Side-chain substitutions in a minibinder against an LpxI C-terminal domain-containing protein

The starting design is a 71-residue minibinder that lays a β-sheet against loops and short helical stretches of an LpxI C-terminal domain-containing protein from a Verrucomicrobiota bacterium. Structures and outcomes are computed rather than measured, with each effect resting on how a predicted interface scores.

Target sequence: MLLPATTFLEDLLAGKGLIAGPKPSRREKSDIDLGWDIAQKIAALDIGQTLIVKNGAVLAIEGFDGTNETIRRGGALGRSGTVMIKVAKPNQDMRFDVPVIGPETISVAVEAKIRVIALEADRTLLLEKADVIRAAQTAGISVIGH

Starting binder sequence: MVREITKEEVRERYGVDAKELARLLMENSSNVEEIYKSEDGNSYWLVVDDDGNVYIFKITKSGNVRVYVIE

Modelled complex:
Amino acid sequence: MLLPATTFLEDLLAGKGLIAGPKPSRREKSDIDLGWDIAQKIAALDIGQTLIVKNGAVLAIEGFDGTNETIRRGGALGRSGTVMIKVAKPNQDMRFDVPVIGPETISVAVEAKIRVIALEADRTLLLEKADVIRAAQTAGISVIGH
Amino acid sequence: MVREITKEEVRERYGVDAKELARLLMENSSNVEEIYKSEDGNSYWLVVDDDGNVYIFKITKSGNVRVYVIE
């Protein structure tokens, strides 16, 4: 099979592993693991898909107000060093309800002093990916597909 | 996978260019949603055609169109 010399086509889904920024710390990884289980249960109940965690405590859960306001609420409570977790619903249909992350999400995370953004790999649209990566790298925010 | 297809592949698969494809599908599909708009004026549209095929169209401020399909 021959590949074209200019095969620079984009995949919009967030991949598994470190996407941008520094590796999460041991404490932050623990917060990801705890928050992930909780976030999946909340998403299964159709309550929301975003969770903010610090030091083993849930600081904010997405409900009606959406992702950006959840980031602001959790960031305010945690002050700094918080972990944002965003998951897909267990029965997600790409046609109707796909989680989306873009550069605005990073801007809100910077304002709220979020340290880590953990996204569900292969089930989250990462739009304007180059800008997201650049903004996260500049701000020292970890973005990871989990 | 939600991967971009080239202008050549758009023409080959659909018989029109990307801008025409986006216009036709967005005008004629019942499932059309703007899923994101960047501060730079780029918009992303998710479209499901009558056969259930899913497209994402990135439409830039200048009107250029890039096409993504789910595989």

The binder's first strand forms backbone hydrogen bonds with the target loop around Glu10 and Leu12, which the fifth strand also reaches. The strands between them meet target Arg95, the region around Pro103, and the loop bearing Leu125, Leu127 and Glu128. Each design is made from, and compared with, the best so far, called the template.

1. The first design has glutamine in place of Glu33 and valine in place of Tyr36, both on strand 2. Glu33 grazes target Phe96, while Tyr36 lies against target Val100, Gly102, Pro103 and Leu127 and hydrogen-bonds to the Glu104 backbone. The design scores far below the template and cannot be placed reliably. Valine probably cannot span the surface that tyrosine covers, although the two substitutions are not separated.

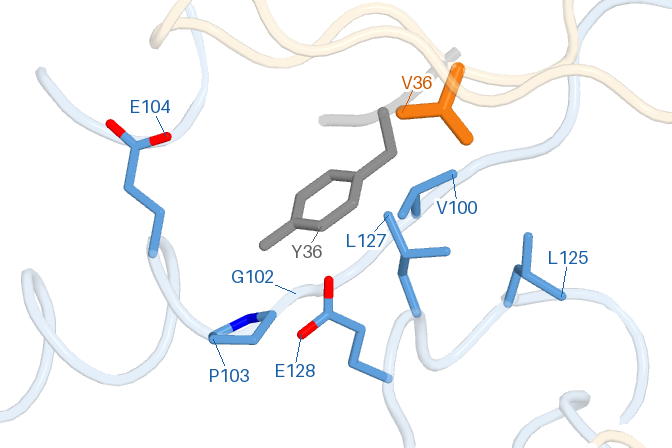
Valine (orange) in place of Tyr36 (gray), with target residues (blue) including Pro103, Glu104 and Leu127. Each close-up shows one of several predicted models, with close polar atoms joined by dashes; the description keeps to bonds found in a majority of the models.

2. Asparagine stands in place of both Asp40 and Arg66, and valine in place of Leu46. Asp40 lies in a loop near the target's acidic Glu128 and Asp131, Arg66 forms a salt bridge with target Glu10, and Leu46 touches target Arg95. Computed binding goes down sharply, leaving the binder's position uncertain. Losing the salt bridge and shortening the leucine may outweigh any relief of charge repulsion.

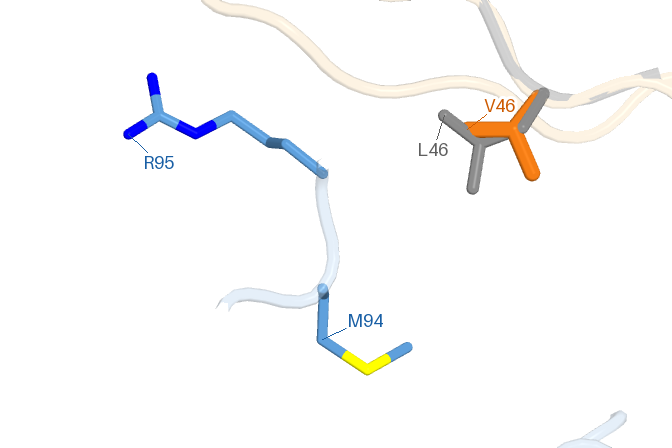
Valine in place of Leu46, overlaid on the template's pose beside target Met94 and Arg95.

3. This design has serine in place of Thr6, a loop residue that brushes target Leu9, and phenylalanine in place of Tyr68, which rests on target Glu10 and Leu12 from strand 5 and hydrogen-bonds to Glu10. The modelled interaction gets stronger, and both substitutions enter the template. Phe68 keeps the packing without the hydrogen bond, Ser6 remains marginal, and binder Leu46 loses contact with target Arg95. The ring at position 68 seems to matter more than its hydroxyl, but the contacts do not explain the gain.

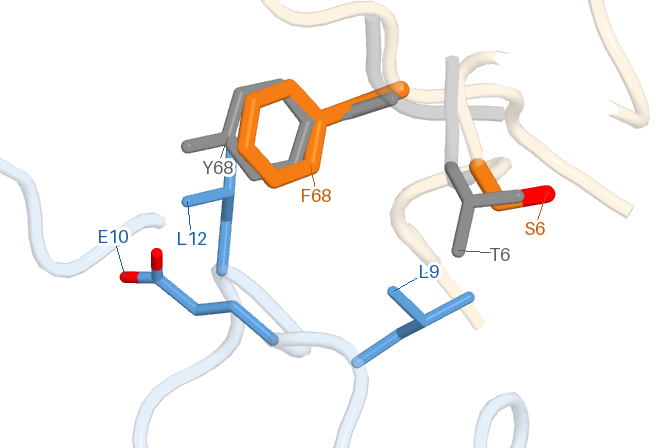
Phenylalanine in place of Tyr68 and serine in place of Thr6, with target Leu9, Glu10 and Leu12.

4. Alanine goes in place of Val2, and phenylalanine in place of Tyr36. On strand 1, Val2 pairs with the backbone of target Leu12 and nestles among Leu12, Leu13 and Leu125, while Tyr36 covers the target's Pro103 region. The result scores far below the template, with no dependable arrangement of the complex. Reduced cover of the leucines, loss of the tyrosine hydroxyl, or both could be responsible.

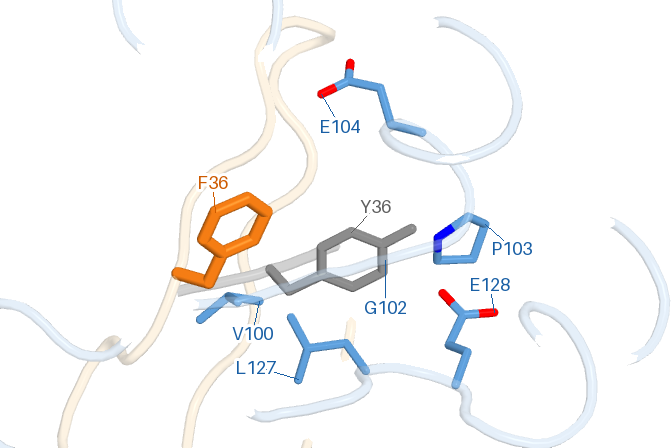
Phenylalanine in place of Tyr36, near target Val100, Pro103, Glu104 and Leu127.

5. Here arginine is in place of Met1, histidine in place of Asn31 and leucine in place of Tyr36. Met1 skims target Asp11 and Leu13, Asn31 has no consistent partner, and Tyr36 spans the target surface from Val100 to Leu127. The modelled interaction gets much weaker, and the binder's placement is unresolved. Removal of the aromatic ring is a plausible cause, since Tyr36 is the most engaged of the three.

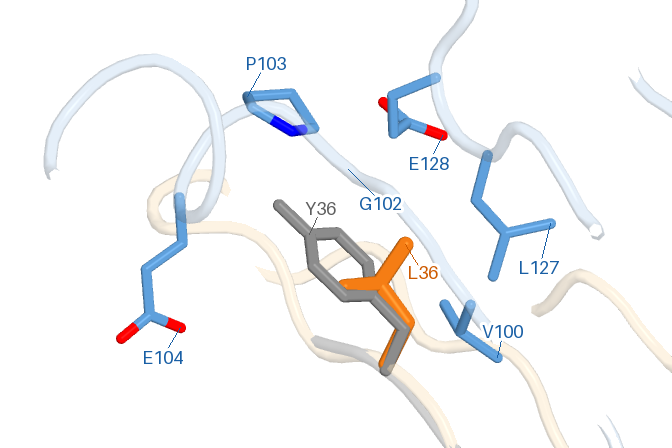
Leucine in place of Tyr36, overlaid on the template's pose near target Val100, Pro103 and Leu127.

6. The sole substitution is tryptophan in place of Tyr44, a strand 3 residue that contacts target Leu127 and Glu128 and hydrogen-bonds to the latter. Computed binding goes down. Trp44 retains these interactions and also reaches target Leu12, so the contacts alone do not account for the decline. The larger ring may simply fit less comfortably.

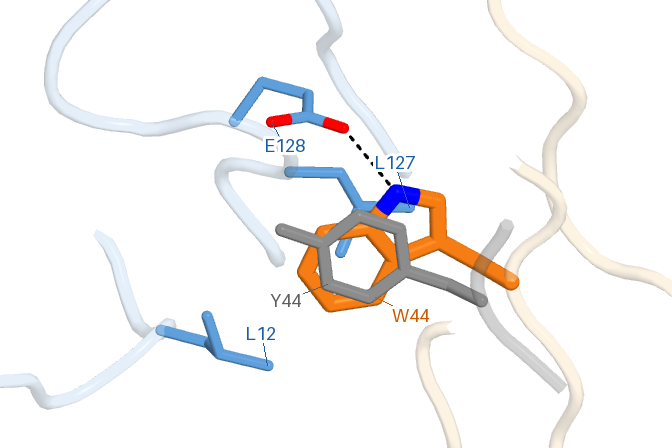
Tryptophan in place of Tyr44, with target Leu12, Leu127 and Glu128.

7. Isoleucine appears in place of both Val48 and Lys58, with leucine in place of Gly52. Val48 leans on target Arg95, Gly52 only just reaches it, and Lys58 on strand 4 forms a salt bridge with target Glu128. This design scores far below the template and yields no trustworthy pose. The lost charge pair and added bulk near Arg95 are both possible causes.

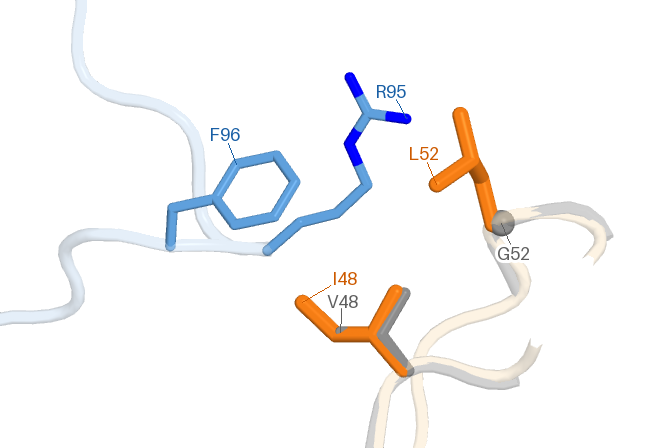
Isoleucine in place of Val48 and leucine in place of Gly52, overlaid on the template's pose by target Arg95 and Phe96.

8. Glutamate in place of Asp40 accompanies histidine in place of Phe68. Asp40 sits near the like charge of target Asp131, and Phe68 covers target Glu10 and Leu12. The modelled interaction gets weaker. Glu40 still faces Asp131 and His68 keeps only the Leu12 contact, although binder Met1 now touches target Asp11. The smaller, more polar ring probably packs less well, while the repulsion goes unrelieved.

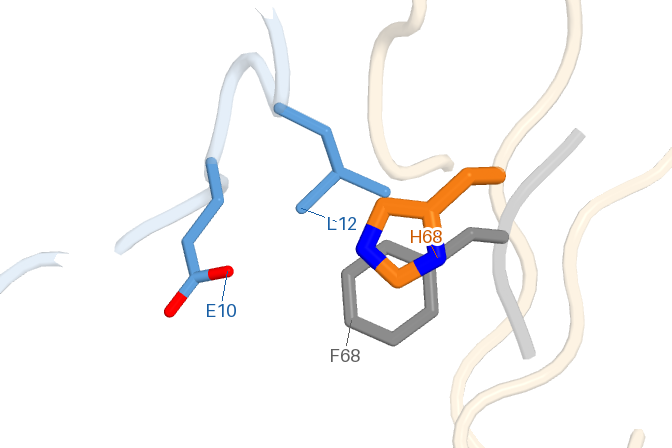
Histidine in place of Phe68, beside target Glu10 and Leu12.

9. On strand 4, alanine is put in place of Val54, which lies against target Arg95. Computed binding goes up, and this design becomes the template. Ala54 still touches Arg95, so no new contact explains the improvement. A smaller side chain may give the long arginine more room to settle against the sheet.

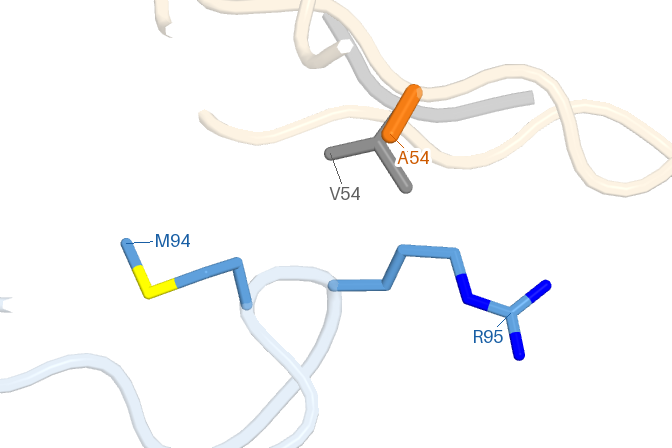
Alanine in place of Val54, with target Met94 and Arg95.

10. This design carries phenylalanine in place of Val2 and threonine in place of Lys58. Val2 sits among target Leu12, Leu13 and Leu125, and Lys58 pairs with target Glu128. The modelled interaction gets far weaker, and no reliable pose emerges. Phenylalanine may crowd the leucines, and threonine cannot supply the salt bridge, but their shares of the loss are unknown.

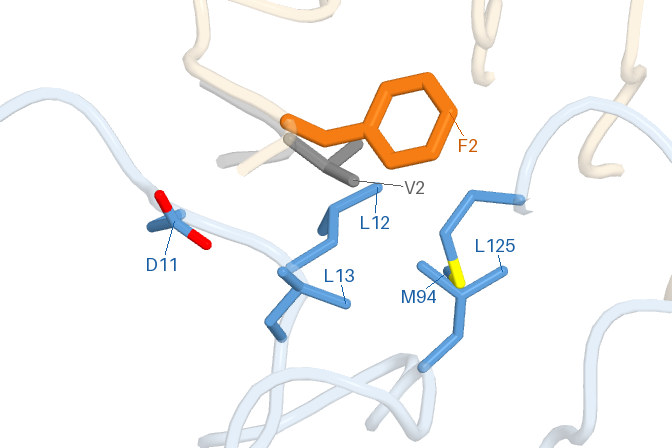
Phenylalanine in place of Val2, overlaid on the template's pose near target Leu12, Leu13 and Leu125.

11. Lysine in place of Glu33 is combined with tryptophan in place of Tyr44. Glu33 has no lasting target contact in this template, whereas Tyr44 engages target Leu127 and Glu128. Computed binding goes down steeply, and the binder's orientation is uncertain. Tryptophan probably contributes, given design 6, but the contacts do not show why this loss is larger.

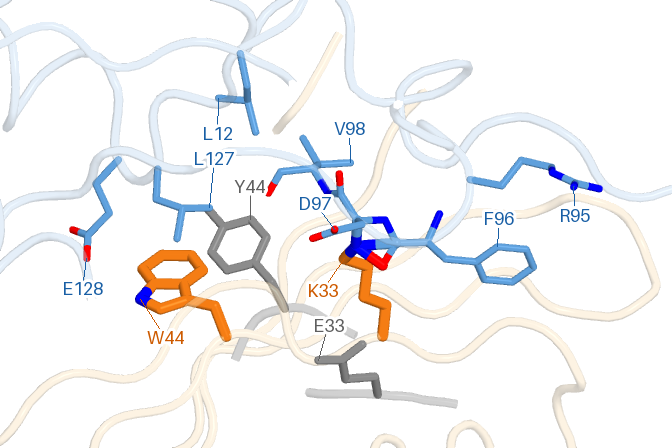
Tryptophan in place of Tyr44 and lysine in place of Glu33, with target residues including Phe96, Leu127 and Glu128.

12. Strand 2 receives histidine in place of Asn31, which lightly touches target Phe96, and lysine in place of Glu33, which lacks a regular partner. The design scores level with the template and is not carried forward. His31 settles against Phe96, while Lys33 stays unengaged. Binder Val2 gains a backbone hydrogen bond to target Asp11, and binder Glu4 loses its packing with target Glu10, so small changes may cancel.

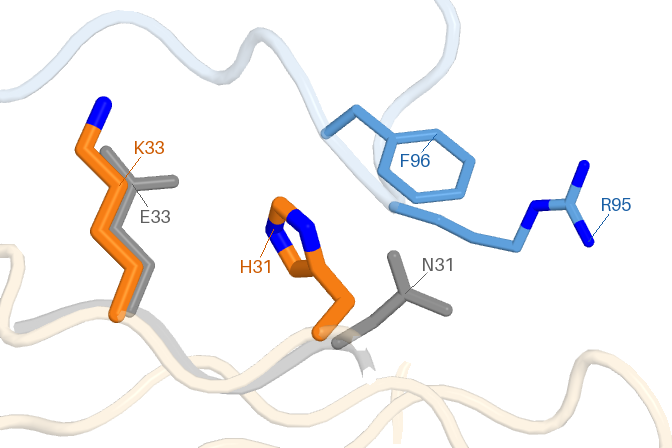
Histidine in place of Asn31 and lysine in place of Glu33, with target Arg95 and Phe96.

13. The substitutions are serine in place of Asp17, histidine in place of Asn31 and lysine in place of Asp40. The loop residue Asp17 makes no persistent target contact, Asn31 grazes target Phe96, and Asp40 faces target Asp131. The design scores above the template and replaces it. Lys40 forms a salt bridge with Asp131, His31 rests on Phe96, and Ser17 remains free. Binder Tyr36 also regains its hydrogen bond to the target Glu104 backbone, and binder Asn42 packs against target Glu128. Turning repulsion into attraction is a likely reason, although Lys40 is not tested alone.

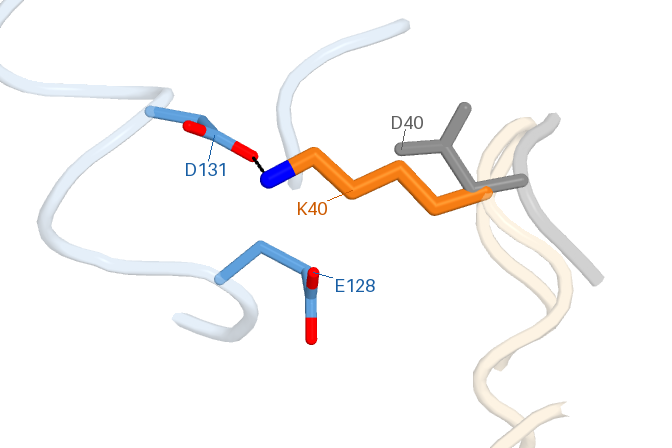
Lysine in place of Asp40, near target Glu128 and Asp131.

14. Strand 2 now has glutamate in place of His31, valine in place of Ile35 and tryptophan in place of Tyr36. The old residues contact target Phe96, Leu127 and the Pro103 region, respectively. Computed binding goes down a long way, and the complex has no well-defined arrangement. Altering all three packing residues may spoil the strand's fit, without implicating any one of them.

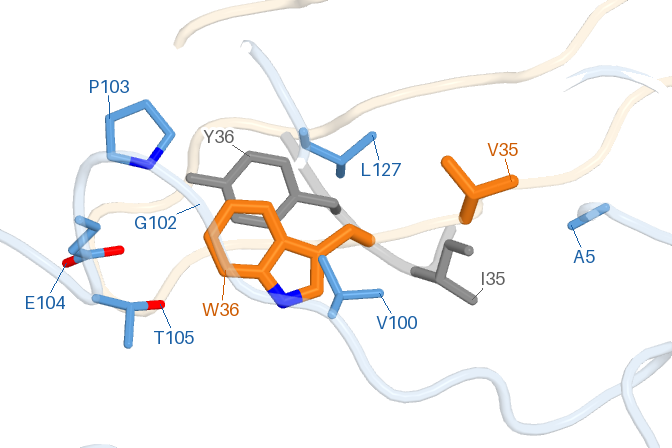
Tryptophan in place of Tyr36 and valine in place of Ile35, near target Pro103, Glu104 and Leu127.

15. At the amino terminus, arginine stands in place of Met1, which has no stable contact with the target. Computed binding is essentially unchanged, and the template keeps methionine. Arg1 forms a salt bridge with target Asp11, but a charge pair at a chain end may be too exposed or mobile to add much.

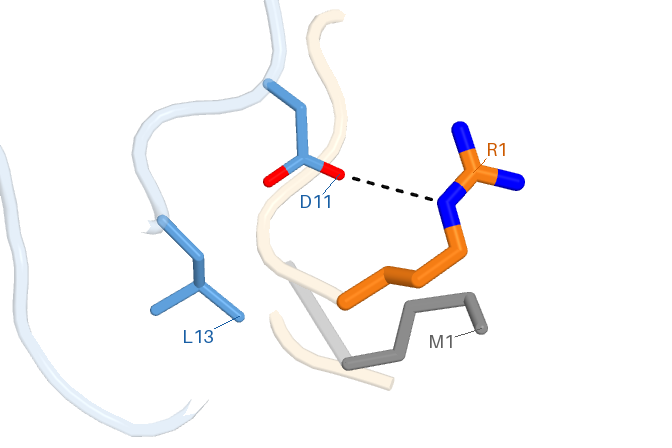
Arginine in place of Met1, with target Asp11 and Leu13.

16. Arginine in place of Met1 returns, with threonine in place of Ser38 and tryptophan in place of Tyr44. Met1 is unengaged, Ser38 touches target Glu128, and Tyr44 meets target Leu127 and Glu128. The design scores below the template. Arg1 pairs with target Asp11, Thr38 and Trp44 retain the old contacts, and Trp44 adds target Leu12. However, binder Lys40 loses its salt bridge to target Asp131, and binder Asn42 lets go of Glu128, suggesting that added bulk disturbs this polar network.

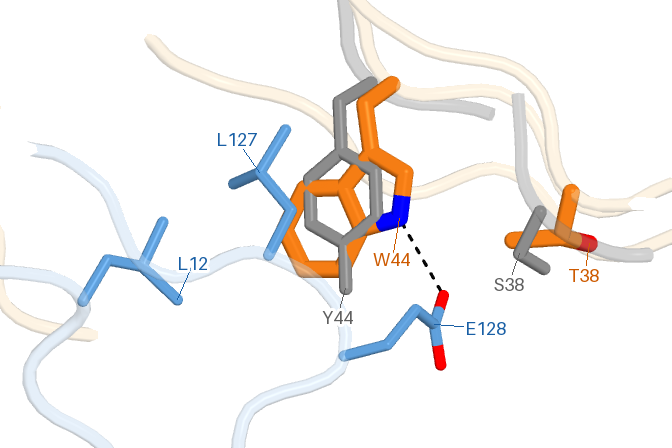
Tryptophan in place of Tyr44 and threonine in place of Ser38, with target Leu12, Leu127 and Glu128.

17. Tryptophan in place of Tyr44 is paired with valine in place of Ile56. Tyr44 lies on target Leu127 and Glu128, and Ile56 on strand 4 bridges target Leu12 and Leu125. The modelled interaction gets much weaker. Trp44 makes the same contacts as in design 6, but Val56 reaches only Leu12. Losing the hydrophobic contact with Leu125 probably compounds the cost of tryptophan.

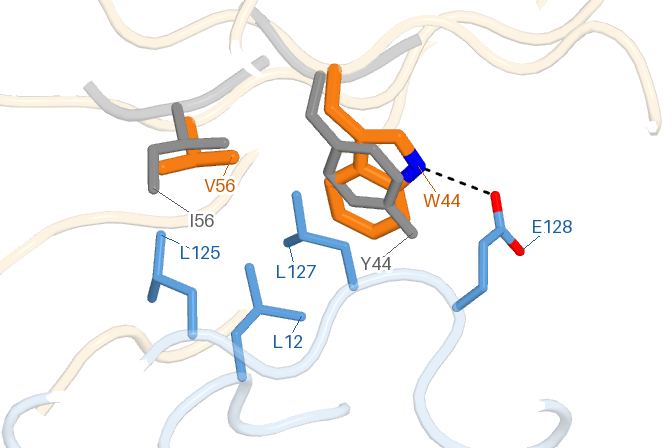
Tryptophan in place of Tyr44 and valine in place of Ile56, with target Leu12, Leu125, Leu127 and Glu128.

18. This design has leucine in place of Tyr36 and tryptophan in place of Tyr44. Both tyrosines touch target Leu127, with Tyr36 also reaching Gly102, Pro103 and the Glu104 backbone, and Tyr44 bonding to Glu128. Computed binding goes down. Leu36 retains only Leu127, Trp44 again adds target Leu12, and binder Lys58 loses its salt bridge to target Glu128. These losses may contribute, but tryptophan is unfavorable by itself, so the cost of leucine remains unclear.

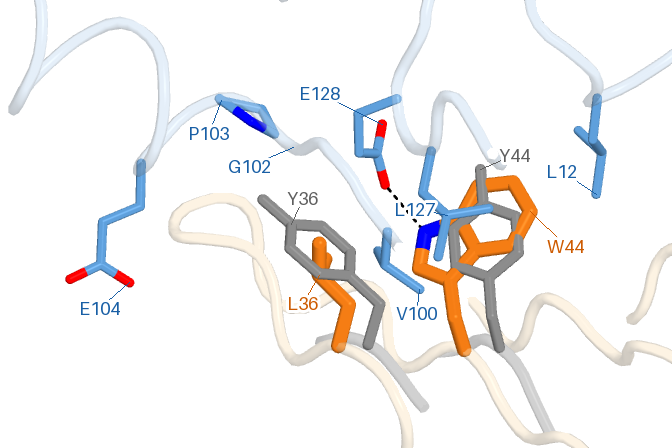
Leucine in place of Tyr36 and tryptophan in place of Tyr44, near target Leu12, Pro103, Leu127 and Glu128.

Design 13 is the best overall, scoring far above the starting design with a confidently predicted interface. It carries the new residues Ser6, Ser17, His31, Lys40, Ala54 and Phe68.

Final binder sequence: MVREISKEEVRERYGVSAKELARLLMENSSHVEEIYKSEKGNSYWLVVDDDGNAYIFKITKSGNVRVFVIE

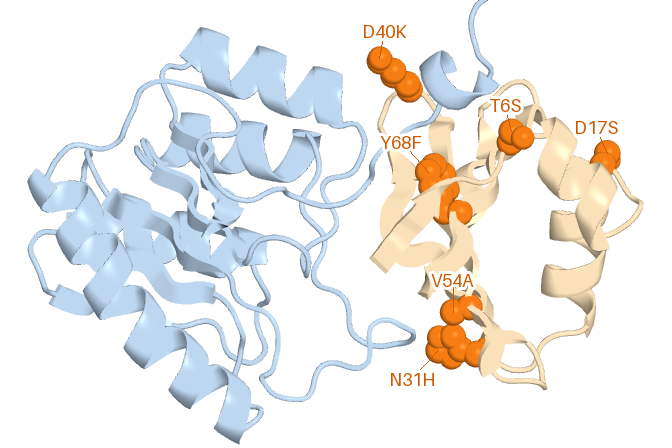
The final complex, with the target pale blue, the binder pale orange and side chains that differ from the start as orange spheres.

Against this target, the predictions favor a sheet with closely sized hydrophobic side chains. Binder Val2, Ile56 and Phe68 gather around target Leu12, while binder Ile35, Tyr36 and Tyr44 cover target Leu127. Tyrosine appears to suit positions 36 and 44 because it combines packing with hydrogen bonds, to the target's Glu104 backbone and to Glu128, respectively. Alanine is preferred to valine at position 54, opposite target Arg95, and histidine at position 31 offers a ring to target Phe96.

Around these contacts, the predictions favor partners for the target's acids: binder Lys40 for Asp131, binder Lys58 and Asn42 for Glu128, and binder Arg66 for Glu10. A further salt bridge from position 1 brings no clear computed gain. The clearest thing to avoid is tryptophan at position 44, despite its extra contact. The predictions also disfavor designs that replace Tyr36, resize Val2, shorten Ile56, put histidine at position 68 or remove the charge of Lys58 or Arg66, although that evidence comes only from combined substitutions.